# An antibody against an acidic helical surface

The surface this binder covers is mostly helical and rich in glutamate and aspartate, with glutamine, proline and a few basic side chains among them. It belongs to a putative pterin-4-alpha-carbinolamine dehydratase from Pontibacillus, and the binder is an antibody Fv.

Target sequence: MSTLSQTEIKQKHEDIPQWEVKDEVEIERVYTFAQYKDGLEFVQQIGTIADEKDHHPSIRLEYKEVIVALTSHDVGGLTNRDFDLAQRFDEVYENRK

Starting design: VH: QVQLQESGPGLVKPSETLSLTCTVSGFSITEYFWHWVRQAPGKGLEWLGVILPSGRTYYNTPFTSRLTISVDTSKNQFSLKLSSVTAADTAVYYCARRLSHYLDHWGQGTLVTVSS VL: EIVLTQSPDFQSVTPKEKVTITCRASQSIGYDLHWYQQKPDQSPKLLIKHTSELASGIPSRFSGSGSGTDFTLTINSLEAEDAATYYCQQYNNHMITFGQGTKLEIK

Predicted starting complex, target first:
Amino acid sequence: MSTLSQTEIKQKHEDIPQWEVKDEVEIERVYTFAQYKDGLEFVQQIGTIADEKDHHPSIRLEYKEVIVALTSHDVGGLTNRDFDLAQRFDEVYENRK
Amino acid sequence: QVQLQESGPGLVKPSETLSLTCTVSGFSITEYFWHWVRQAPGKGLEWLGVILPSGRTYYNTPFTSRLTISVDTSKNQFSLKLSSVTAADTAVYYCARRLSHYLDHWGQGTLVTVSS
Amino acid sequence: EIVLTQSPDFQSVTPKEKVTITCRASQSIGYDLHWYQQKPDQSPKLLIKHTSELASGIPSRFSGSGSGTDFTLTINSLEAEDAATYYCQQYNNHMITFGQGTKLEIK
């Protein structure tokens, strides 16, 4: 497995436009919630998915926000796994609305 | 709740442009990915194309010279134009929303017949 | 382009029987394979996402399995209302393709 090129990152980013691409090595999104408990439940859901895929984000739970960051540490950059997982997290967020 | 509804003429003459609009309620058109899919009578589903939140489009290869998908944010609508139609373009046309990699909401479909 | 080939094209089935439909991809697509049900004169409806995850409101008699190039939709104890055409679908780089469809009829 190898890191994605700049062109590939740009194309993959089109599927997750609310995520920020940082230095071509990391993607990050801030999810917002009306209540702390909703963010906590979201963390549990995405954590379960991460375990199933054996690929884990950085997660920070704040009062009404959850900040999620993804990179492929084993290759030192972004891979398809990062973008696929980000789309799954966006799917969870959408279904909670 | 999300609802999608196709509208446009049911009859189009050969060589003219087929034009359809999908009206979306329940979601902002600028937040999601919007697809057109068609189905000729008695045939399978054929993907036509998508418009992204950025306004960028991707079209199925056979249609790249004839197909235009566009959005009207003020009306919360997206549209299909297919130029130079023939009888082979007779089909039920569906609009759909993509979530992740699948189409989770579909319009009811509208039949367009290409006939002289 | 990734081609999805379904088997069979058509099957006549008896209620309460187990029905298996397959979808084969021309190259590996991991688990990124989705299924739709289309009843006569209706729009397609999402049935299964990501190979095996039931869409909201879909009865547990439906299940999906597979990975890579070979995928299976199973209907355990078929009901009369399951008479429909079933399509598999994949996504690659903003492009979607469907299988040709499998029509199930009740005997």

All structures and binding effects here come from computed models of the complex, and none is measured. Numbering runs sequentially along each chain and follows no antibody scheme. H: marks the binder's heavy chain and L: its light chain, while target residues carry no prefix.

In the starting model, contacts gather in two patches. Gln11, Glu14, Asp15 and Pro17 meet CDR-H2, CDR-L3, H:Phe33 and H:Arg98. Gln87, Arg88, Glu91 and Glu94 meet much of CDR-H3, the CDR-L2 region and H:Tyr32. Each variant is made from the running best and compared with it.

## Around Glu14 and Asp15

The predicted verdict on H:Y58R is greatly reduced binding. In CDR-H2, H:Tyr58 lies against Glu14 and hydrogen-bonds to it. Arginine might seem a natural partner for a glutamate, but the variant cannot be placed reliably on the target, so there are no new contacts to explain the drop.

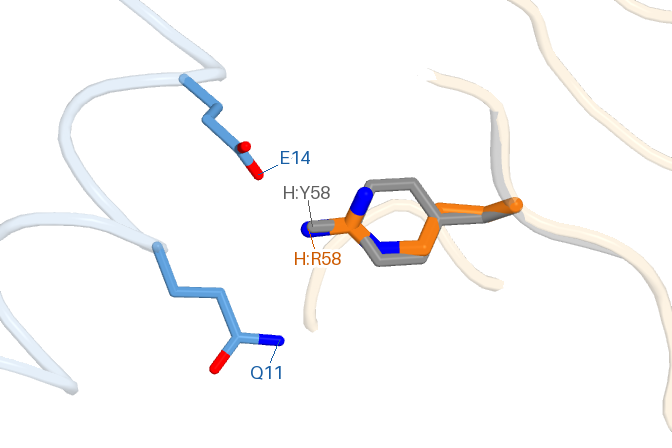
H:Y58R is laid onto the earlier pose near Gln11 and Glu14, with the old side chain gray, the new one orange and target residues blue. The close-ups each come from a single predicted structure, whose polar contacts are dashed; the discussion ignores those that don't recur across predictions.

With L:N92Y in place, the modelled binder plausibly binds about as well as before. Neither asparagine nor the larger tyrosine keeps in touch with the target from this CDR-L3 position. H:Tyr58 loses its packing against Glu14 at no evident cost, and the starting design remains the running best.

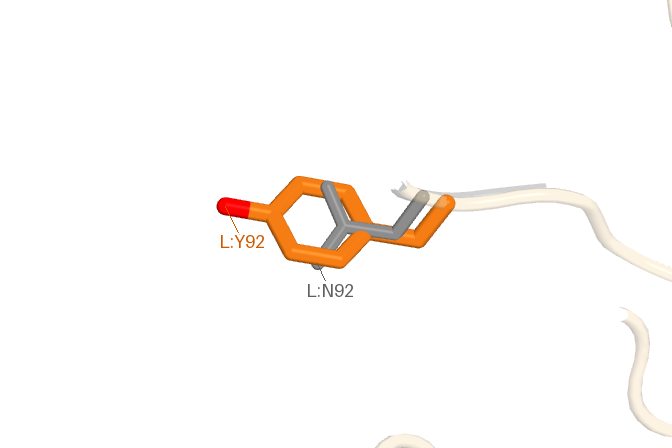
L:N92Y is shown with no target residue near enough to draw.

H:L52Y is expected to raise affinity for the target. Leucine at this CDR-H2 position rests only against Glu14, whereas tyrosine spans Glu14 and Asp15 and hydrogen-bonds to the latter. Fuller engagement of this acidic pair probably explains the gain, although L:His94 gives up its own hydrogen bond to Asp15. This variant becomes the running best.

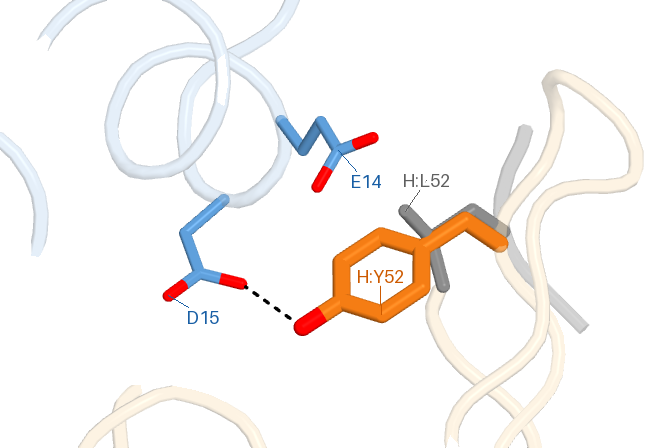
H:L52Y is shown with Glu14 and Asp15.

With H:R98W, the modelled association seems to deteriorate sharply. H:Arg98 in CDR-H3 forms a salt bridge with Asp15, and the tryptophan variant yields no trustworthy bound arrangement. A bulky neutral ring cannot supply the countercharge, which is a likely cause, though poor fit could also contribute.

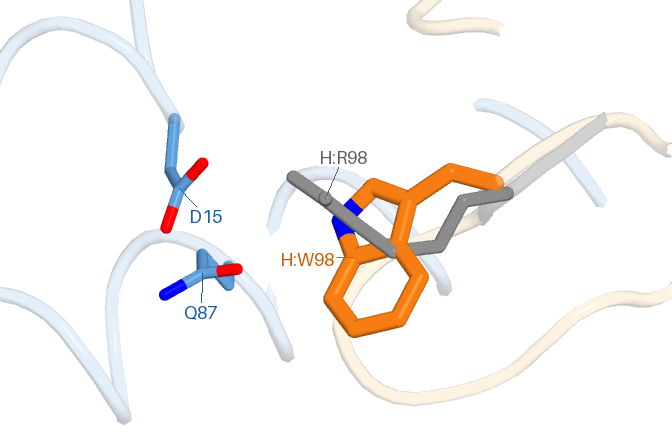
H:R98W is laid onto the earlier pose beside Asp15 and Gln87.

## Opposite Arg88

L:E53R makes the binder bind worse in the prediction. L:Glu53 in CDR-L2 forms a salt bridge with Arg88 but also sits near the negative Glu91. Arginine removes that repulsion, only to lose the bridge and bring its own positive charge close to Arg88. Even on an acidic surface, the local partner appears to decide which charge suits.

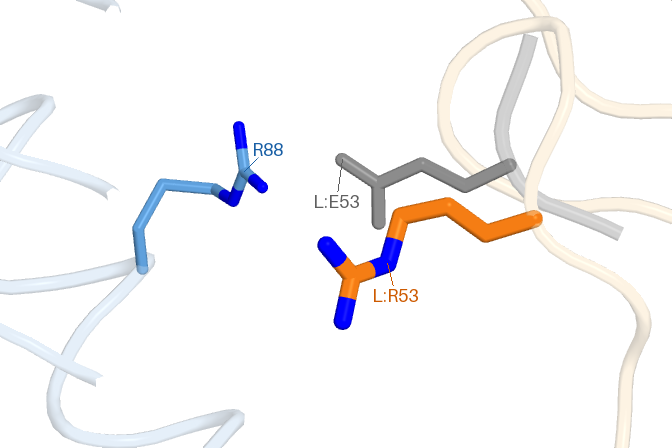
L:E53R is shown with Arg88.

## The rings around Asp15

For H:F33P, the computed verdict is reduced binding. H:Phe33 in CDR-H1 lies against Asp15 and Pro17, while proline makes no lasting contact. Elsewhere, H:Phe27 settles against Glu94, and H:Arg56 takes over from H:Tyr58 in packing against Glu14. These shifts apparently do not make up for the missing ring.

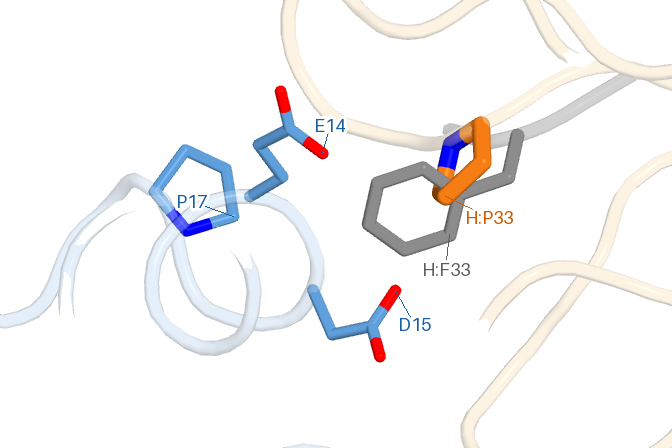
H:F33P is shown with Glu14, Asp15 and Pro17.

Carrying L:Y91L, the binder is predicted to bind far worse. L:Tyr91 in CDR-L3 hydrogen-bonds to Asp15, but leucine is shorter, has no hydroxyl and falls out of contact. A carboxylate is costly to cover without a polar partner, which may explain the size of the loss.

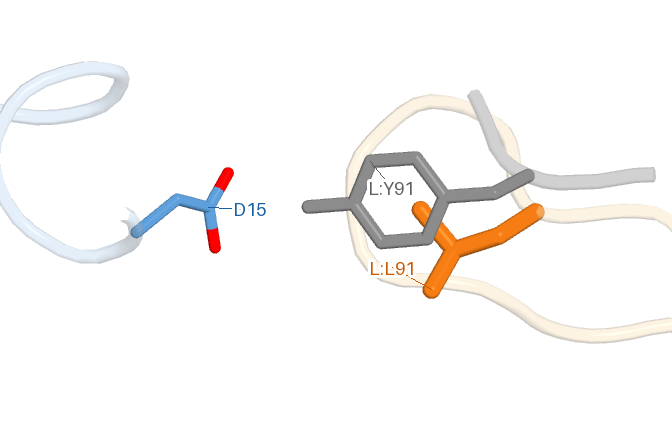
L:Y91L is shown with Asp15.

H:Y52F is expected to leave affinity essentially intact. Phenylalanine loses the hydrogen bond to Asp15 but still lies across Glu14 and Asp15, and L:Tyr91 now packs against Asp15 too. The hydroxyl therefore seems dispensable at this position. The running best keeps H:Tyr52.

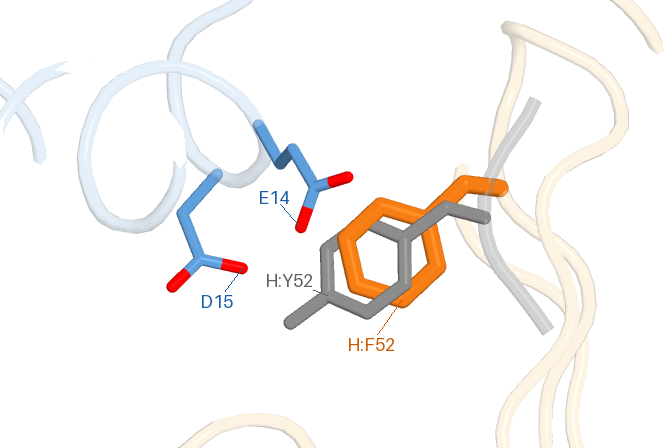
H:Y52F is shown with Glu14 and Asp15.

With H:Y52N, the predicted association seems to hold. Asparagine trades the tyrosine's contacts for a hydrogen bond to Glu14. Its neighbours fill in, with H:Phe33 and H:Arg56 packing against Glu14 and H:Pro53 against Pro17. Either a broad ring or a small polar group with such support appears to serve here. Tyrosine is carried forward.

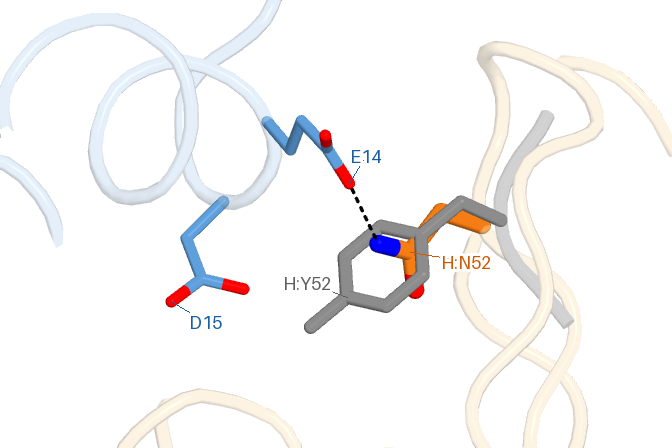
H:Y52N is shown with Glu14 and Asp15.

## Along Glu91 and Glu94

H:Y102W makes the modelled binder bind much worse. H:Tyr102 in CDR-H3 presses against Glu91 and hydrogen-bonds to it. Tryptophan keeps only the packing, and L:His50 also loses its hydrogen bond to Glu91. This glutamate seems to need well-placed donors, for which a larger ring is no substitute.

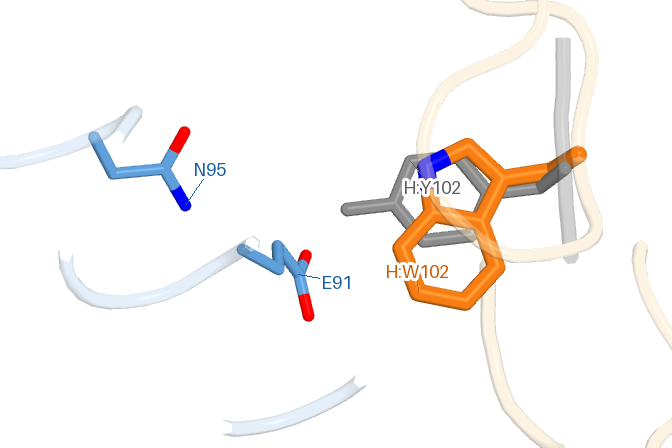
H:Y102W is shown with Glu91 and Asn95.

The predicted verdict on H:F27L is roughly unchanged binding. H:Phe27 in CDR-H1 only grazes Glu94, and leucine has no persistent contact at all. There is probably little to lose, and the mutation is not kept.

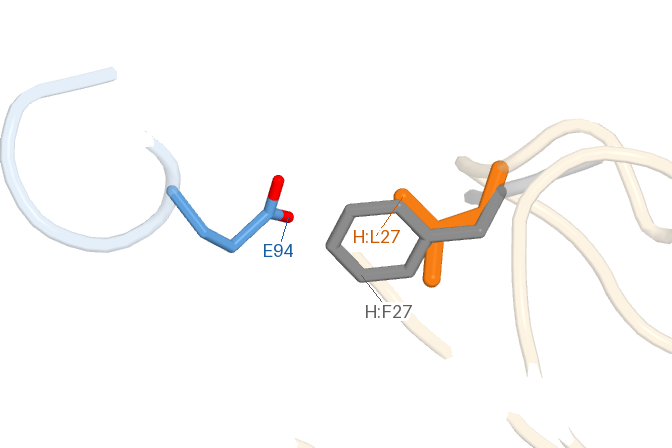
H:F27L is shown with Glu94.

With H:F27R in place, the modelled binder plausibly binds better. Arginine turns the glancing contact with Glu94 into a salt bridge. It also comes near the positive Lys97, but the attraction apparently outweighs that repulsion. This variant, which retains H:Tyr52, becomes the running best.

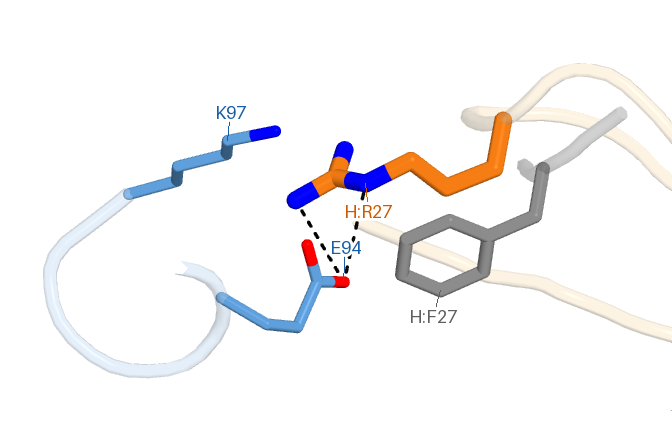
H:F27R is shown with Glu94 and Lys97.

## Beside Pro17

H:F33H is expected to lower affinity severely. Histidine still rests against Asp15 and adds a hydrogen bond to the Glu14 backbone, but lacks phenylalanine's contact with Pro17. H:Arg56 gains packing against Glu14, while L:His94 lets go of that residue and H:His101 loses its packing against Gln87. Both proline and histidine give up Pro17, suggesting that this nonpolar contact matters, though the wider changes may add to the loss here.

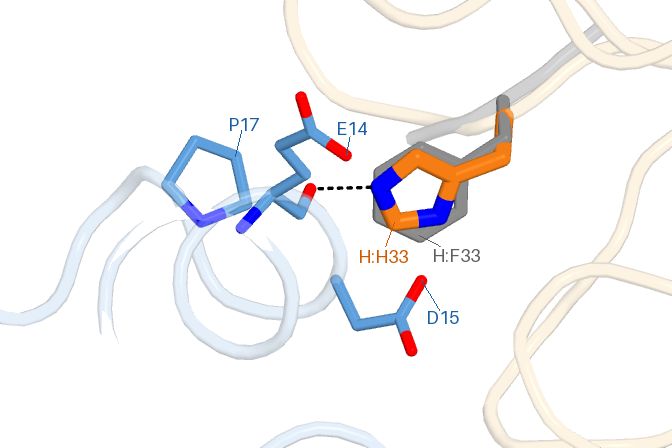
H:F33H is shown with Glu14, Asp15 and Pro17.

## Between Arg88 and Glu52

With L:E53W, the computed association seems to weaken. The salt bridge to Arg88 disappears, and tryptophan merely brushes Arg88 and the target's Glu52. L:His94 also loses its hydrogen bond to Glu14. Bulk appears to be a poor exchange for the charge pair.

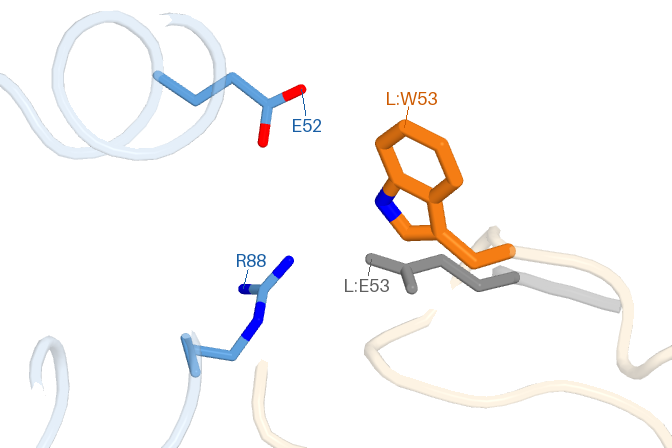
L:E53W is shown with the target's Glu52 and Arg88.

L:E53Y makes the binder bind less well in the model. Tyrosine finds a hydrogen bond to the target's Glu52 but forfeits the bridge to Arg88. Since arginine, tryptophan and tyrosine all lose that bridge, its absence is the simplest shared explanation. L:Glu53 stays.

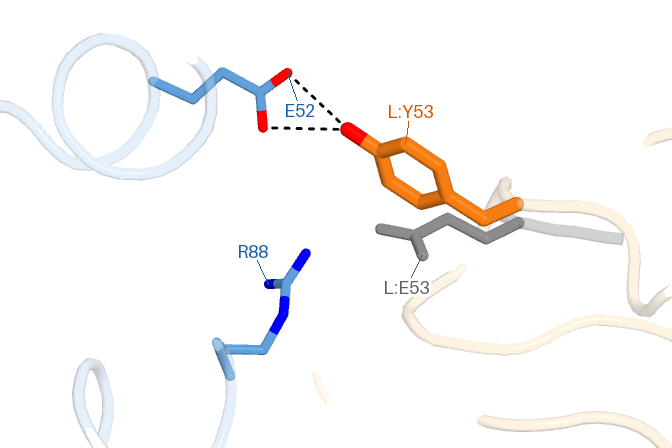
L:E53Y is shown with the target's Glu52 and Arg88.

## Near Gln11

For L:H94G, the computed verdict is about the same binding. L:His94 in CDR-L3 hydrogen-bonds to the Gln11 backbone and to Glu14, which it also lies against. Glycine keeps none of this, and H:Tyr58 loses its packing against Glu14. H:Arg27 is no longer close to Lys97, which might offset some of the loss, but the contacts do not fully explain the tolerance. The mutation is not kept.

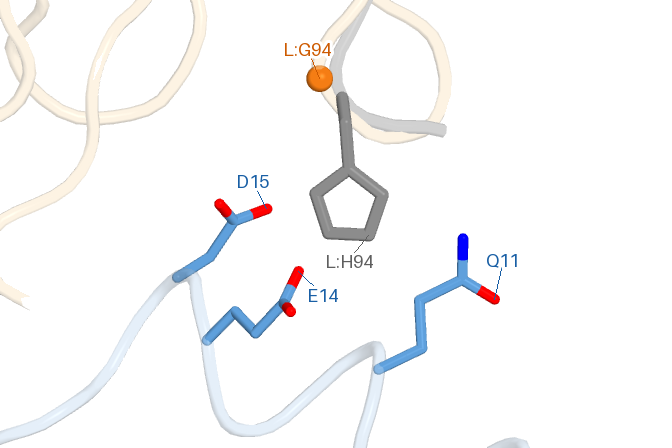
L:H94G is shown with Gln11, Glu14 and Asp15.

## The whole interface

The best design overall is H:L52Y + H:F27R, which is predicted to bind far better than the start and has a confidently modelled interface.

Final design: VH: QVQLQESGPGLVKPSETLSLTCTVSGRSITEYFWHWVRQAPGKGLEWLGVIYPSGRTYYNTPFTSRLTISVDTSKNQFSLKLSSVTAADTAVYYCARRLSHYLDHWGQGTLVTVSS VL: EIVLTQSPDFQSVTPKEKVTITCRASQSIGYDLHWYQQKPDQSPKLLIKHTSELASGIPSRFSGSGSGTDFTLTINSLEAEDAATYYCQQYNNHMITFGQGTKLEIK

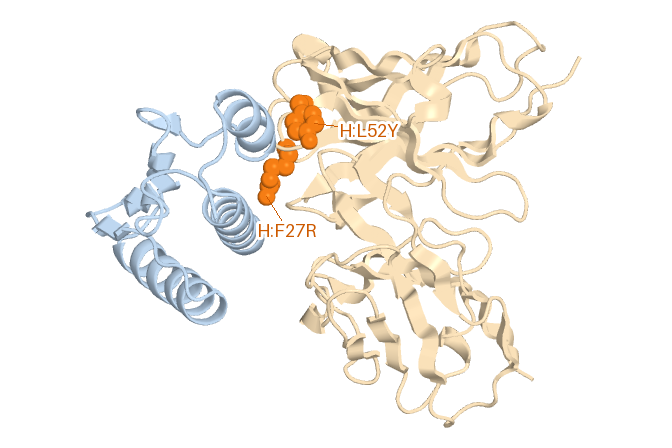
The final complex is shown with the target pale blue, the binder pale orange and the side chains changed by H:L52Y + H:F27R as orange spheres.

The predictions favor a binder that meets the target's carboxylates with well-placed positive charges and hydrogen-bond donors. H:Arg98 and L:Tyr91 serve Asp15, H:Tyr58 serves Glu14, and H:Tyr102 serves Glu91. H:Arg27 joins H:Arg97 at Glu94, although the latter's contribution is untested. The basic Arg88 calls for the opposite charge, supplied by L:Glu53, and Pro17 is best met by the nonpolar ring of H:Phe33.

There is more latitude at H:52, where tyrosine is favored over leucine and phenylalanine or asparagine does about as well as tyrosine. L:92 tolerates tyrosine, and L:94 tolerates glycine. The predictions argue against arginine at H:58, tryptophan at H:98 or H:102, leucine at L:91, proline or histidine at H:33, and loss of the negative charge at L:53. They favor added positive charge where it reaches an acid without displacing an established polar contact.